A phenylalanine on a loop, flanked by a proline and a tryptophan, marked the binding site on the target, a bacterial DUF4387 domain-containing protein. The binder was a 117-residue nanobody, numbered sequentially here rather than by an antibody scheme. All structures and outcomes below were computed, and remain plausible predictions that no experiment has verified.

Target sequence: MATIYQTAKYIRSKSAGPFWFTIDIFCDGPERFAEFKNSKNIRAETFARIYGAEPDQVKLFFVPDINVIKISIPRKNPQGYRYEKDMHGGQQYTLILDVEL

Starting binder: QVQLQESGGGLVEAGGSLRLSCLGSGLISDLLAVGWFRQAPGKEREFVASIFKIGGRTNYADSVKGRFTISRDNAKNTVYLQMSSLKPEDTAVYYCAGAEDIFRTVWGQGTQVTVSS

In silico complex, binder last:
């Protein structure tokens, strides 16, 4: 079964103010995007469990015009910490890579 | 734009208690989240506690768990930080912050808390 890592073109995460971070999943075209949109596992409950949040605190937004899935997740860690080693070394998104579609 | 104003800071002996208040110029209940942050001299600002609009869920920094309580009183349009068992390392300027949306945050001016040994 395909995972987020195997299906996505590119994934990044970043802070969204002091209370959230976001994960952007970039898809290589509308067919790959549809695989995410139609997946029963690409939903708020999945990411809430991974990050220890409640499902109603997670916002999932499908952006078909640019083939991107945006996930907003409440932060648990203090504001101001920043760790960047490489483009894929942003720490937050690595926890979702093995999620099966 | 909502403006936030902190009050209740001051000097307190170690082991003491203090309650900070964060009053909004607009409805605090419309903010997606409200939180307290603090900054000691020469240090980066750090998260203390937050309360979310949906579910009223709270989160705390490990250093304050069990000693501090965040709460919201919508009738008074105020968010509180009840601080107990205060330590000298809690000395800082405490800031209230509120999220008007995920990407838009408003900050108060800060209130000084000084904990003497």
């Amino acid at each position: 079964m395909a995972t987020i890592y195997q299906t996505a073109k590119y994934i990044r995460s970043k802070s969204a103010g002091p209370f959230w971070f976001t994960i952007d999943i970039f898809c290589d075209g509308p067919e790959r995007f549809a695989e995410f949109k139609n997946s029963k596992n690409i939903r708020a409950e999945t990411f809430a469990r991974i990050y220890g949040a409640e499902p109603d605190q997670v916002k999932l937004f499908f952006v078909p015009d640019i083939n991107v899935i945006k996930i907003s997740i409440p932060r648990k860690n203090p504001q101001g910490y920043r760790y960047e080693k490489d483009m894929h070394g942003g720490q937050q998104y690595t926890l979702i890579l093995d999620v099966e579609l | 734009q909502v403006q936030l104003q902190e009050s209740g800071g001051g000097l307190v002996e170690a082991g003491g208690s203090l309650r900070l208040s964060c009053l909004g110029s607009g409805l605090i209940s419309d903010l997606l989240a409200v939180g307290w942050f603090r900054q000691a001299p020469g240090k980066e600002r750090e998260f203390v506690a937050s309360i979310f609009k949906i579910g009223g869920r709270t989160n705390y920094a490990d250093s304050v768990k069990g000693r501090f309580t965040i709460s919201r009183d919508n009738a008074k349009n105020t968010v509180y930080l009840q601080m107990s068992s205060l330590k000298p390392e809690d000395t800082a300027v405490y800031y209230c912050a509120g999220a008007e949306d995920i990407f838009r945050t408003v900050w108060g001016q800060g209130t000084q808390v000084t904990v003497s040994s």

In the starting model, target P18, F19 and W20 lay against residues from the binder's framework and all three CDR loops. Each variant was built on, and compared with, the best design so far, called the template.

## Variant 1: A33→W

Binder A33, in CDR1, packed against target F19 and W20. Predicted affinity was severely compromised by A33→W. The variant could not be placed reliably on the target, so its contacts were unknown. An indole probably needed far more room than the alanine methyl had occupied beside these two rings.

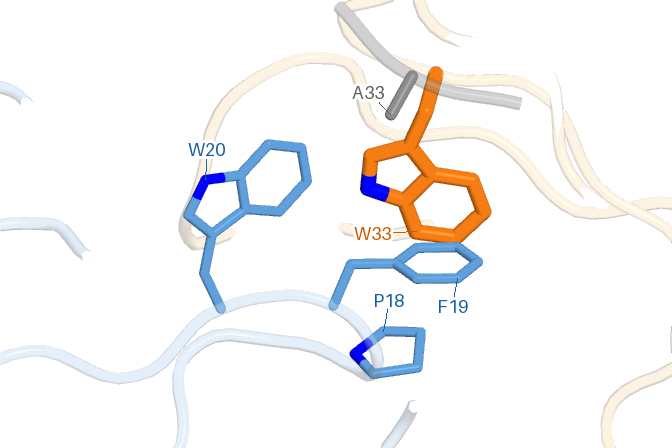
A33→W with target P18, F19 and W20, showing the old side chain in gray, the new one in orange and the target residues in blue. Only one of the repeated predictions is pictured each time, with dashes for its possible hydrogen bonds; the description keeps to bonds found in a majority of the models.

## Variant 2: N59→T

Binder N59, in CDR2, only grazed target R75 and K76. When N59→T was introduced, predicted affinity held. Threonine brushed target K76 and N77, and binder F37 gained contact with target P78. Exchanging one small polar side chain for another apparently mattered little at so loose a contact.

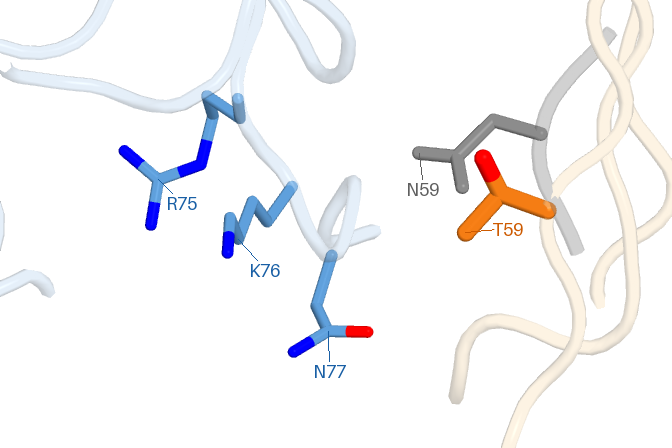
N59→T with target R75, K76 and N77.

## Variant 3: N59→S

The same asparagine, lying lightly against target R75 and K76, was shortened to serine. Calculations indicated that N59→S was essentially neutral toward complex formation. Serine made no persistent contact with the target, suggesting that this side chain contributed little in the starting design.

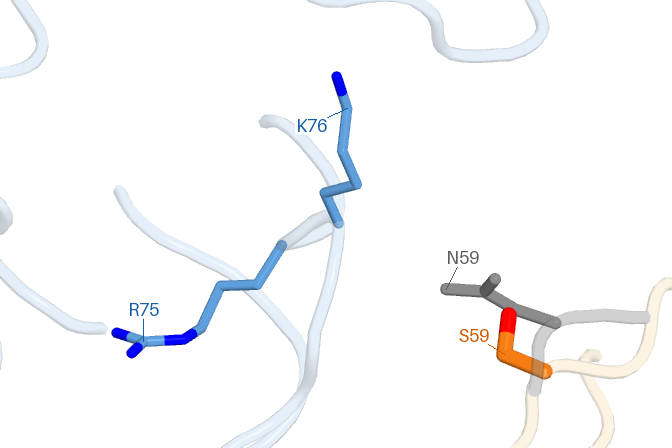
N59→S with target R75 and K76.

## Variant 4: R57→I

Binder R57, in CDR2, packed against target E54 and formed a salt bridge with target D56. The R57→I variant and the template were predicted to bind about equally. Isoleucine kept the E54 contact without the salt bridge, and binder N59 settled against target K76. The charge pair seemed dispensable, perhaps because water weakens such pairs at the edge of an interface.

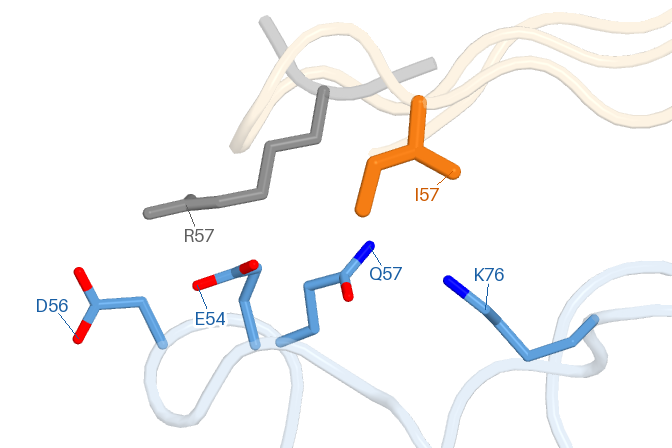
R57→I with target E54, D56, Q57 and K76.

## Variant 5: L31→F, V34→T and T105→D

In CDR1, binder L31 had no lasting target contact and V34 skimmed target F19, while T105 in CDR3 rested on target P18. Predicted affinity was compromised by the three replacements together. No dependable binding arrangement emerged. A carboxylate beside the nonpolar proline ring may have been costly, but either CDR1 replacement could also have been responsible.

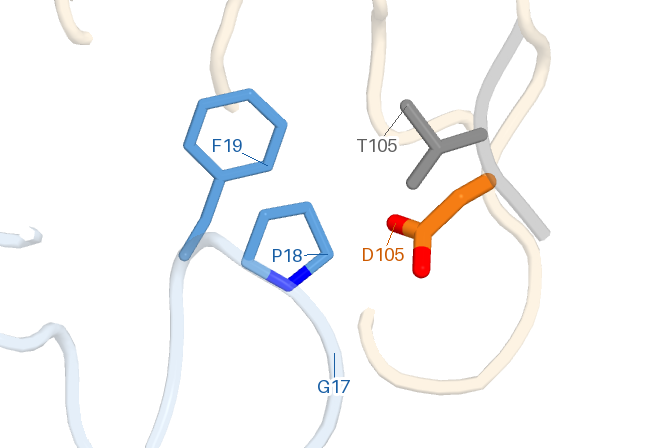
T105→D with target G17, P18 and F19.

## Variant 6: T105→A

Binder T105, which packed on target P18, was next replaced alone. With T105→A in the binder, predicted affinity stayed level. Alanine still reached P18; binder N59 gained contact with target K76, and binder F103 lost target T22. A methyl group appeared sufficient against the proline, with no need for the hydroxyl.

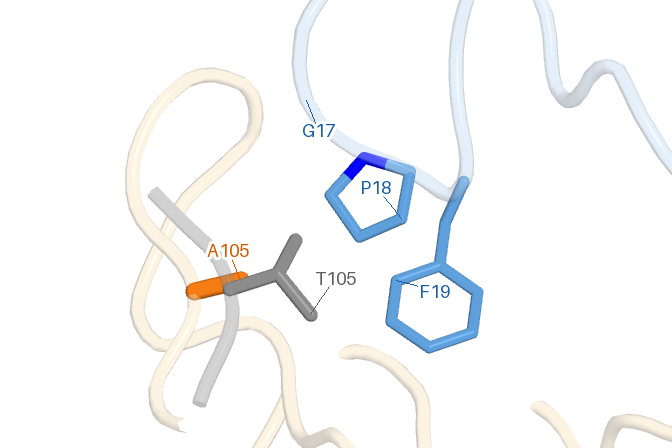
T105→A with target G17, P18 and F19.

## Variant 7: I102→H

Binder I102, in CDR3, lay against W20, K59 and S72 on the target's strands. Calculations indicated that I102→H favored complex formation, and this variant became the template.

Histidine kept all three contacts, added target F61 and formed a hydrogen bond to target S72. The neighboring binder F103 moved from target A16 and T22 to F61 and K70, while binder A33 lost its packing on W20. The imidazole probably suited this mixed surface because it offered both a flat ring for the aromatic residues and a polar nitrogen for the serine.

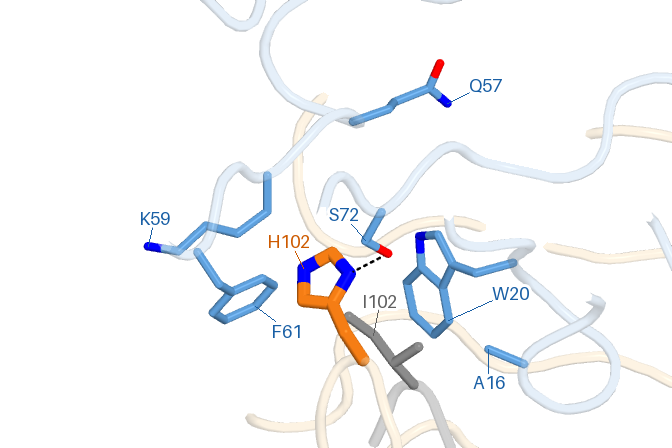
I102→H with target A16, W20, Q57, K59, F61 and S72.

## Variant 8: A33→S, S50→V and R57→K

Binder A33 packed on target F19, which S50 in CDR2 only brushed, and binder R57 now formed its salt bridge with target E54. The triple variant was predicted to bind far more weakly than the template and was set aside.

Both S33 and V50 packed on F19, K57 kept the salt bridge, and binder N59 gained a hydrogen bond to the backbone of target K76. These contacts did not explain the loss. Burying a hydroxyl beside F19 was one possible cost, but no replacement was tested alone.

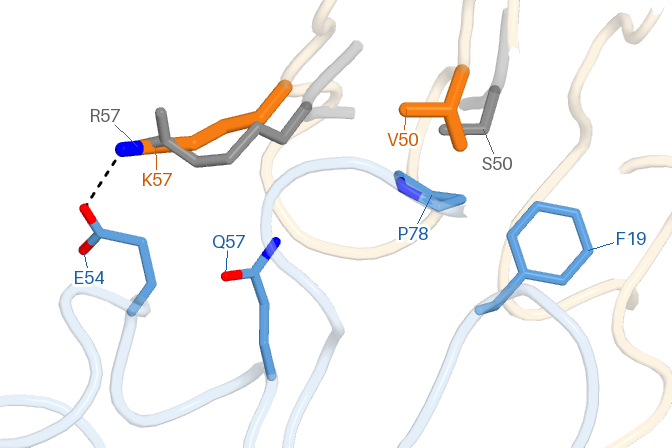
R57→K and S50→V with target F19, E54, Q57 and P78.

## Variant 9: S50→V, F52→S and G56→P

All three positions lay in the binder's CDR2: S50 grazed target F19, F52 packed on target W20 and P74, and G56 had no stable target contact. Predicted affinity was improved, and all three replacements joined H102 in the template.

V50 packed on target F19 and P78, S52 only skimmed target Q57, and P56 stayed clear of the target. In the framework, binder F37 gained target P78 and G80, and binder R45 also reached G80. Valine may have filled a nonpolar gap, serine relieved crowding and proline stiffened the loop, but their contributions could not be separated.

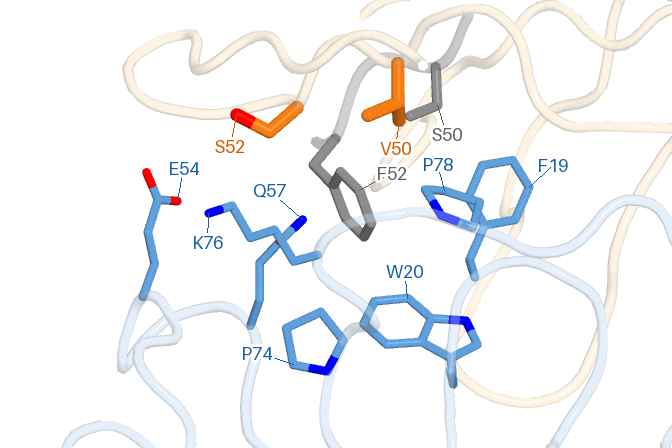
F52→S and S50→V with target F19, W20, E54, Q57, P74, K76 and P78.

## Variant 10: D101→F

Binder D101, in CDR3, formed a hydrogen bond through its backbone to target W20. When D101→F was introduced, predicted affinity fell sharply. Phenylalanine made only glancing contact with W20, and the hydrogen bond disappeared. Since that bond involved the main chain, the bulky ring probably acted indirectly, by shifting the loop.

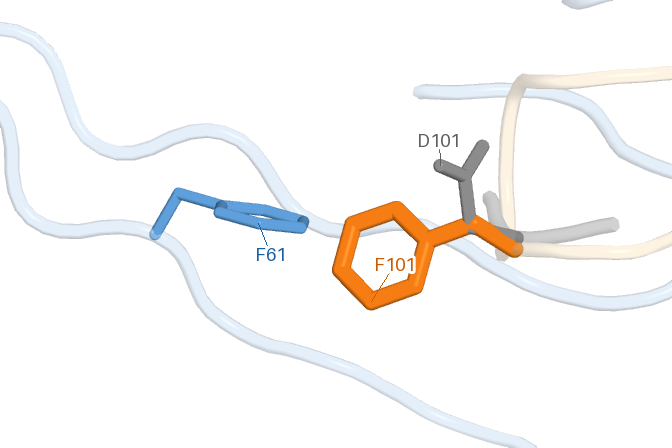
D101→F with target F61.

## Variant 11: S52→L

Binder S52 lay just within reach of target Q57. Calculations indicated that S52→L disfavored complex formation. Leucine touched Q57 no more firmly, while binder F37 lost target Q79 and G80, and binder R45 lost G80. Extra bulk here may have tilted the framework away from that target loop.

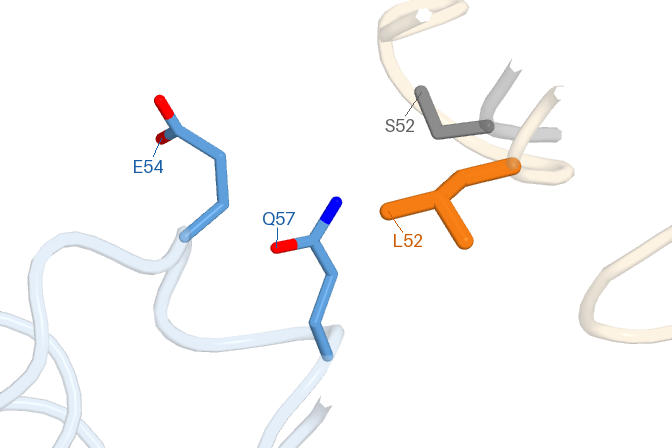
S52→L with target E54 and Q57.

## Variant 12: G98→Y

Binder G98, at the base of CDR3, made marginal contact with target F19. Set against the template, the G98→Y variant was predicted to bind more weakly. Tyrosine still only grazed F19, so the contacts offered no clear explanation. The loop may have depended on glycine's small size or backbone freedom.

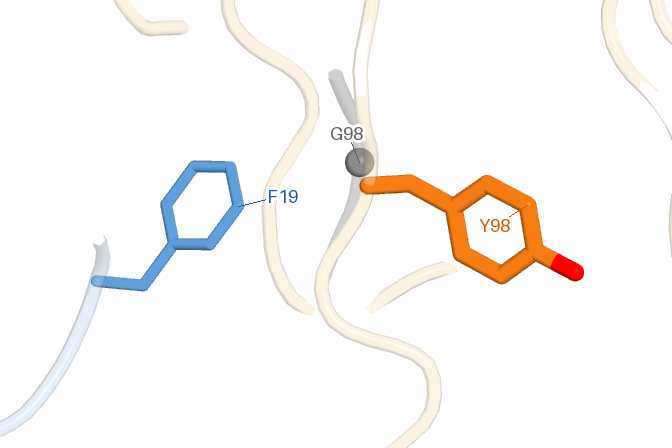
G98→Y with target F19.

## Variant 13: L32→F, S52→F and I54→S

Binder L32, in CDR1, packed on target W20 and formed a backbone hydrogen bond to target Q57. In CDR2, S52 brushed Q57 and I54 packed on target D56. Predicted affinity was compromised by this combination.

F32 kept W20 but lost the bond to Q57, F52 regained target P74, and S54 hydrogen-bonded to D56. Binder H102 added target V58, whereas binder R45 lost target G80. That last change echoed S52→L and was consistent with crowding at position 52, although the other replacements may have contributed.

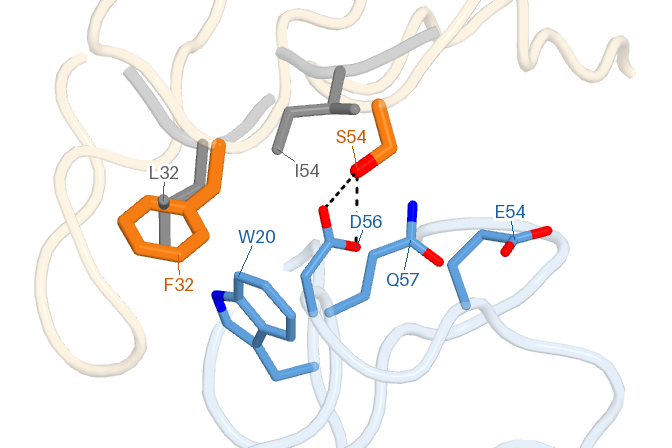
I54→S and L32→F with target W20, E54, D56 and Q57.

## Variant 14: H102→E

Binder H102 packed on target W20, K59, F61 and S72 and hydrogen-bonded to S72. With H102→E in the binder, predicted affinity dropped steeply. Glutamate lost F61 and the hydrogen bond, and the backbone bond from binder D101 to W20 also vanished. No salt bridge to K59 appeared, so the carboxylate was probably partly buried without compensation.

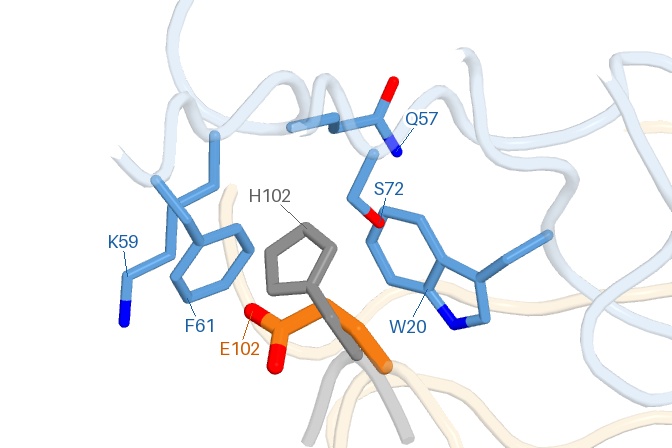
H102→E with target W20, Q57, K59, F61 and S72.

## Variant 15: G35→V

Binder G35, in CDR1, lay at the fringe of target F19. Calculations indicated that G35→V was roughly neutral toward complex formation, and it was not carried forward. Valine packed on target F19 and P78, but binder F37, V50 and A97 all lost their packing on F19. The new side chain apparently displaced about as much useful contact as it supplied.

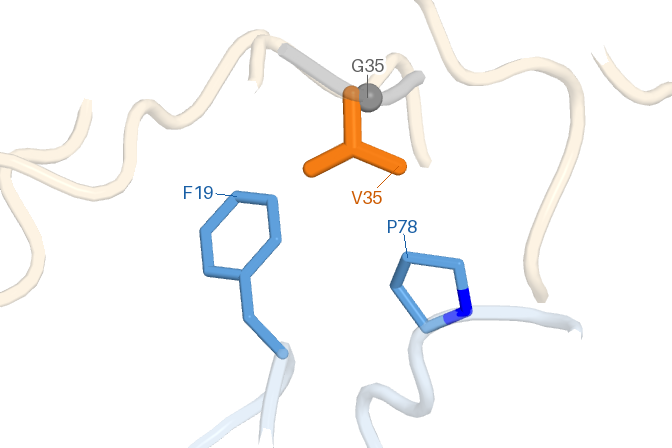
G35→V with target F19 and P78.

## Variant 16: G35→V, S52→V and D101→N

Binder G35 and S52 lightly touched target F19 and Q57, respectively, and binder D101 made its backbone bond to target W20. This variant was predicted to bind more weakly than the template.

V35 again took over F19 from the same three neighbors, V52 only grazed Q57, and N101 preserved the backbone bond. Because G35→V alone had been neutral, the cost probably involved added bulk at 52, lost charge at 101 or an interplay among the replacements.

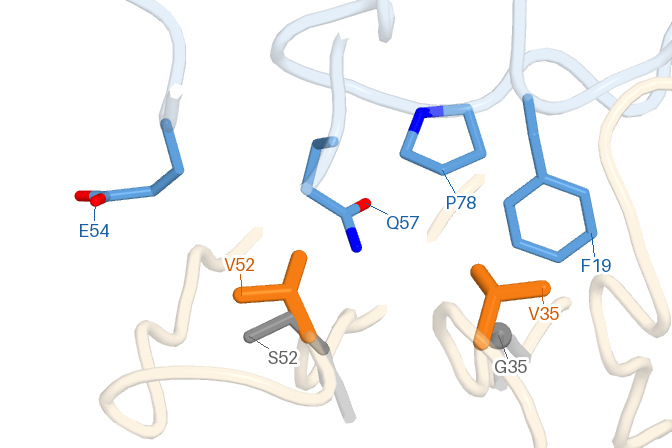
G35→V and S52→V with target F19, E54, Q57 and P78.

## Variant 17: G98→P

Binder G98, in slight contact with target F19, was changed to proline. Predicted affinity was severely compromised by G98→P, and the variant had no reliable bound position. Proline restricts the backbone and removes its amide hydrogen. Together with the tyrosine result, this suggested that CDR3 needed a small, flexible residue at its base.

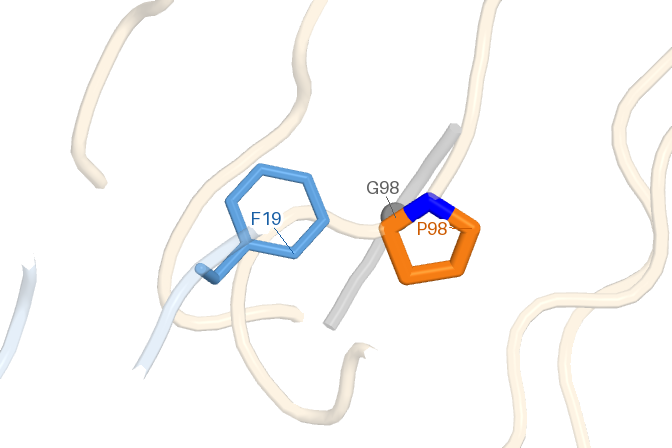
G98→P with target F19, with the variant laid onto the template's pose.

## The final design and the target's preferences

The best design was variant 9, carrying S50→V, F52→S, G56→P and I102→H. It was predicted to bind far better than the starting design, although its modelled interface was only moderately confident.

Final binder: QVQLQESGGGLVEAGGSLRLSCLGSGLISDLLAVGWFRQAPGKEREFVAVISKIGPRTNYADSVKGRFTISRDNAKNTVYLQMSSLKPEDTAVYYCAGAEDHFRTVWGQGTQVTVSS

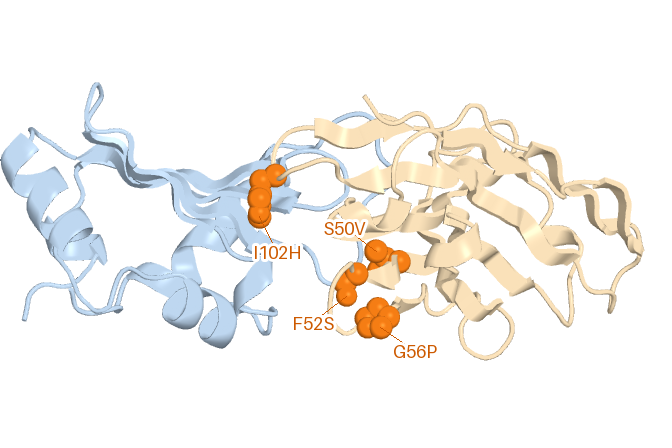
The final complex, with the target in pale blue, the binder in pale orange and the side chains that differ from the start as orange spheres.

The predictions favored a snug nonpolar surround for target P18, F19 and W20, supplied by binder L32, A33, F37, V50, A97, A99, T105 and W107. Against the target's strands, they favored histidine at binder position 102, able both to pack and to hydrogen-bond to S72, with F103 alongside on target F61 and K70. The preferred design also kept the D101 backbone bond to W20 and held framework residues F37, E44, R45 and F47 against the target loop from N77 to Y81.

Small residues were preferred at binder positions 33, 52 and 98, whereas 57, 59 and 105 tolerated the single replacements tried on the starting design. The predictions argued against tryptophan at 33, leucine at 52, tyrosine or proline at 98, phenylalanine at 101 and glutamate at 102, and gave no advantage to bulk near target F19 that merely displaced existing contacts.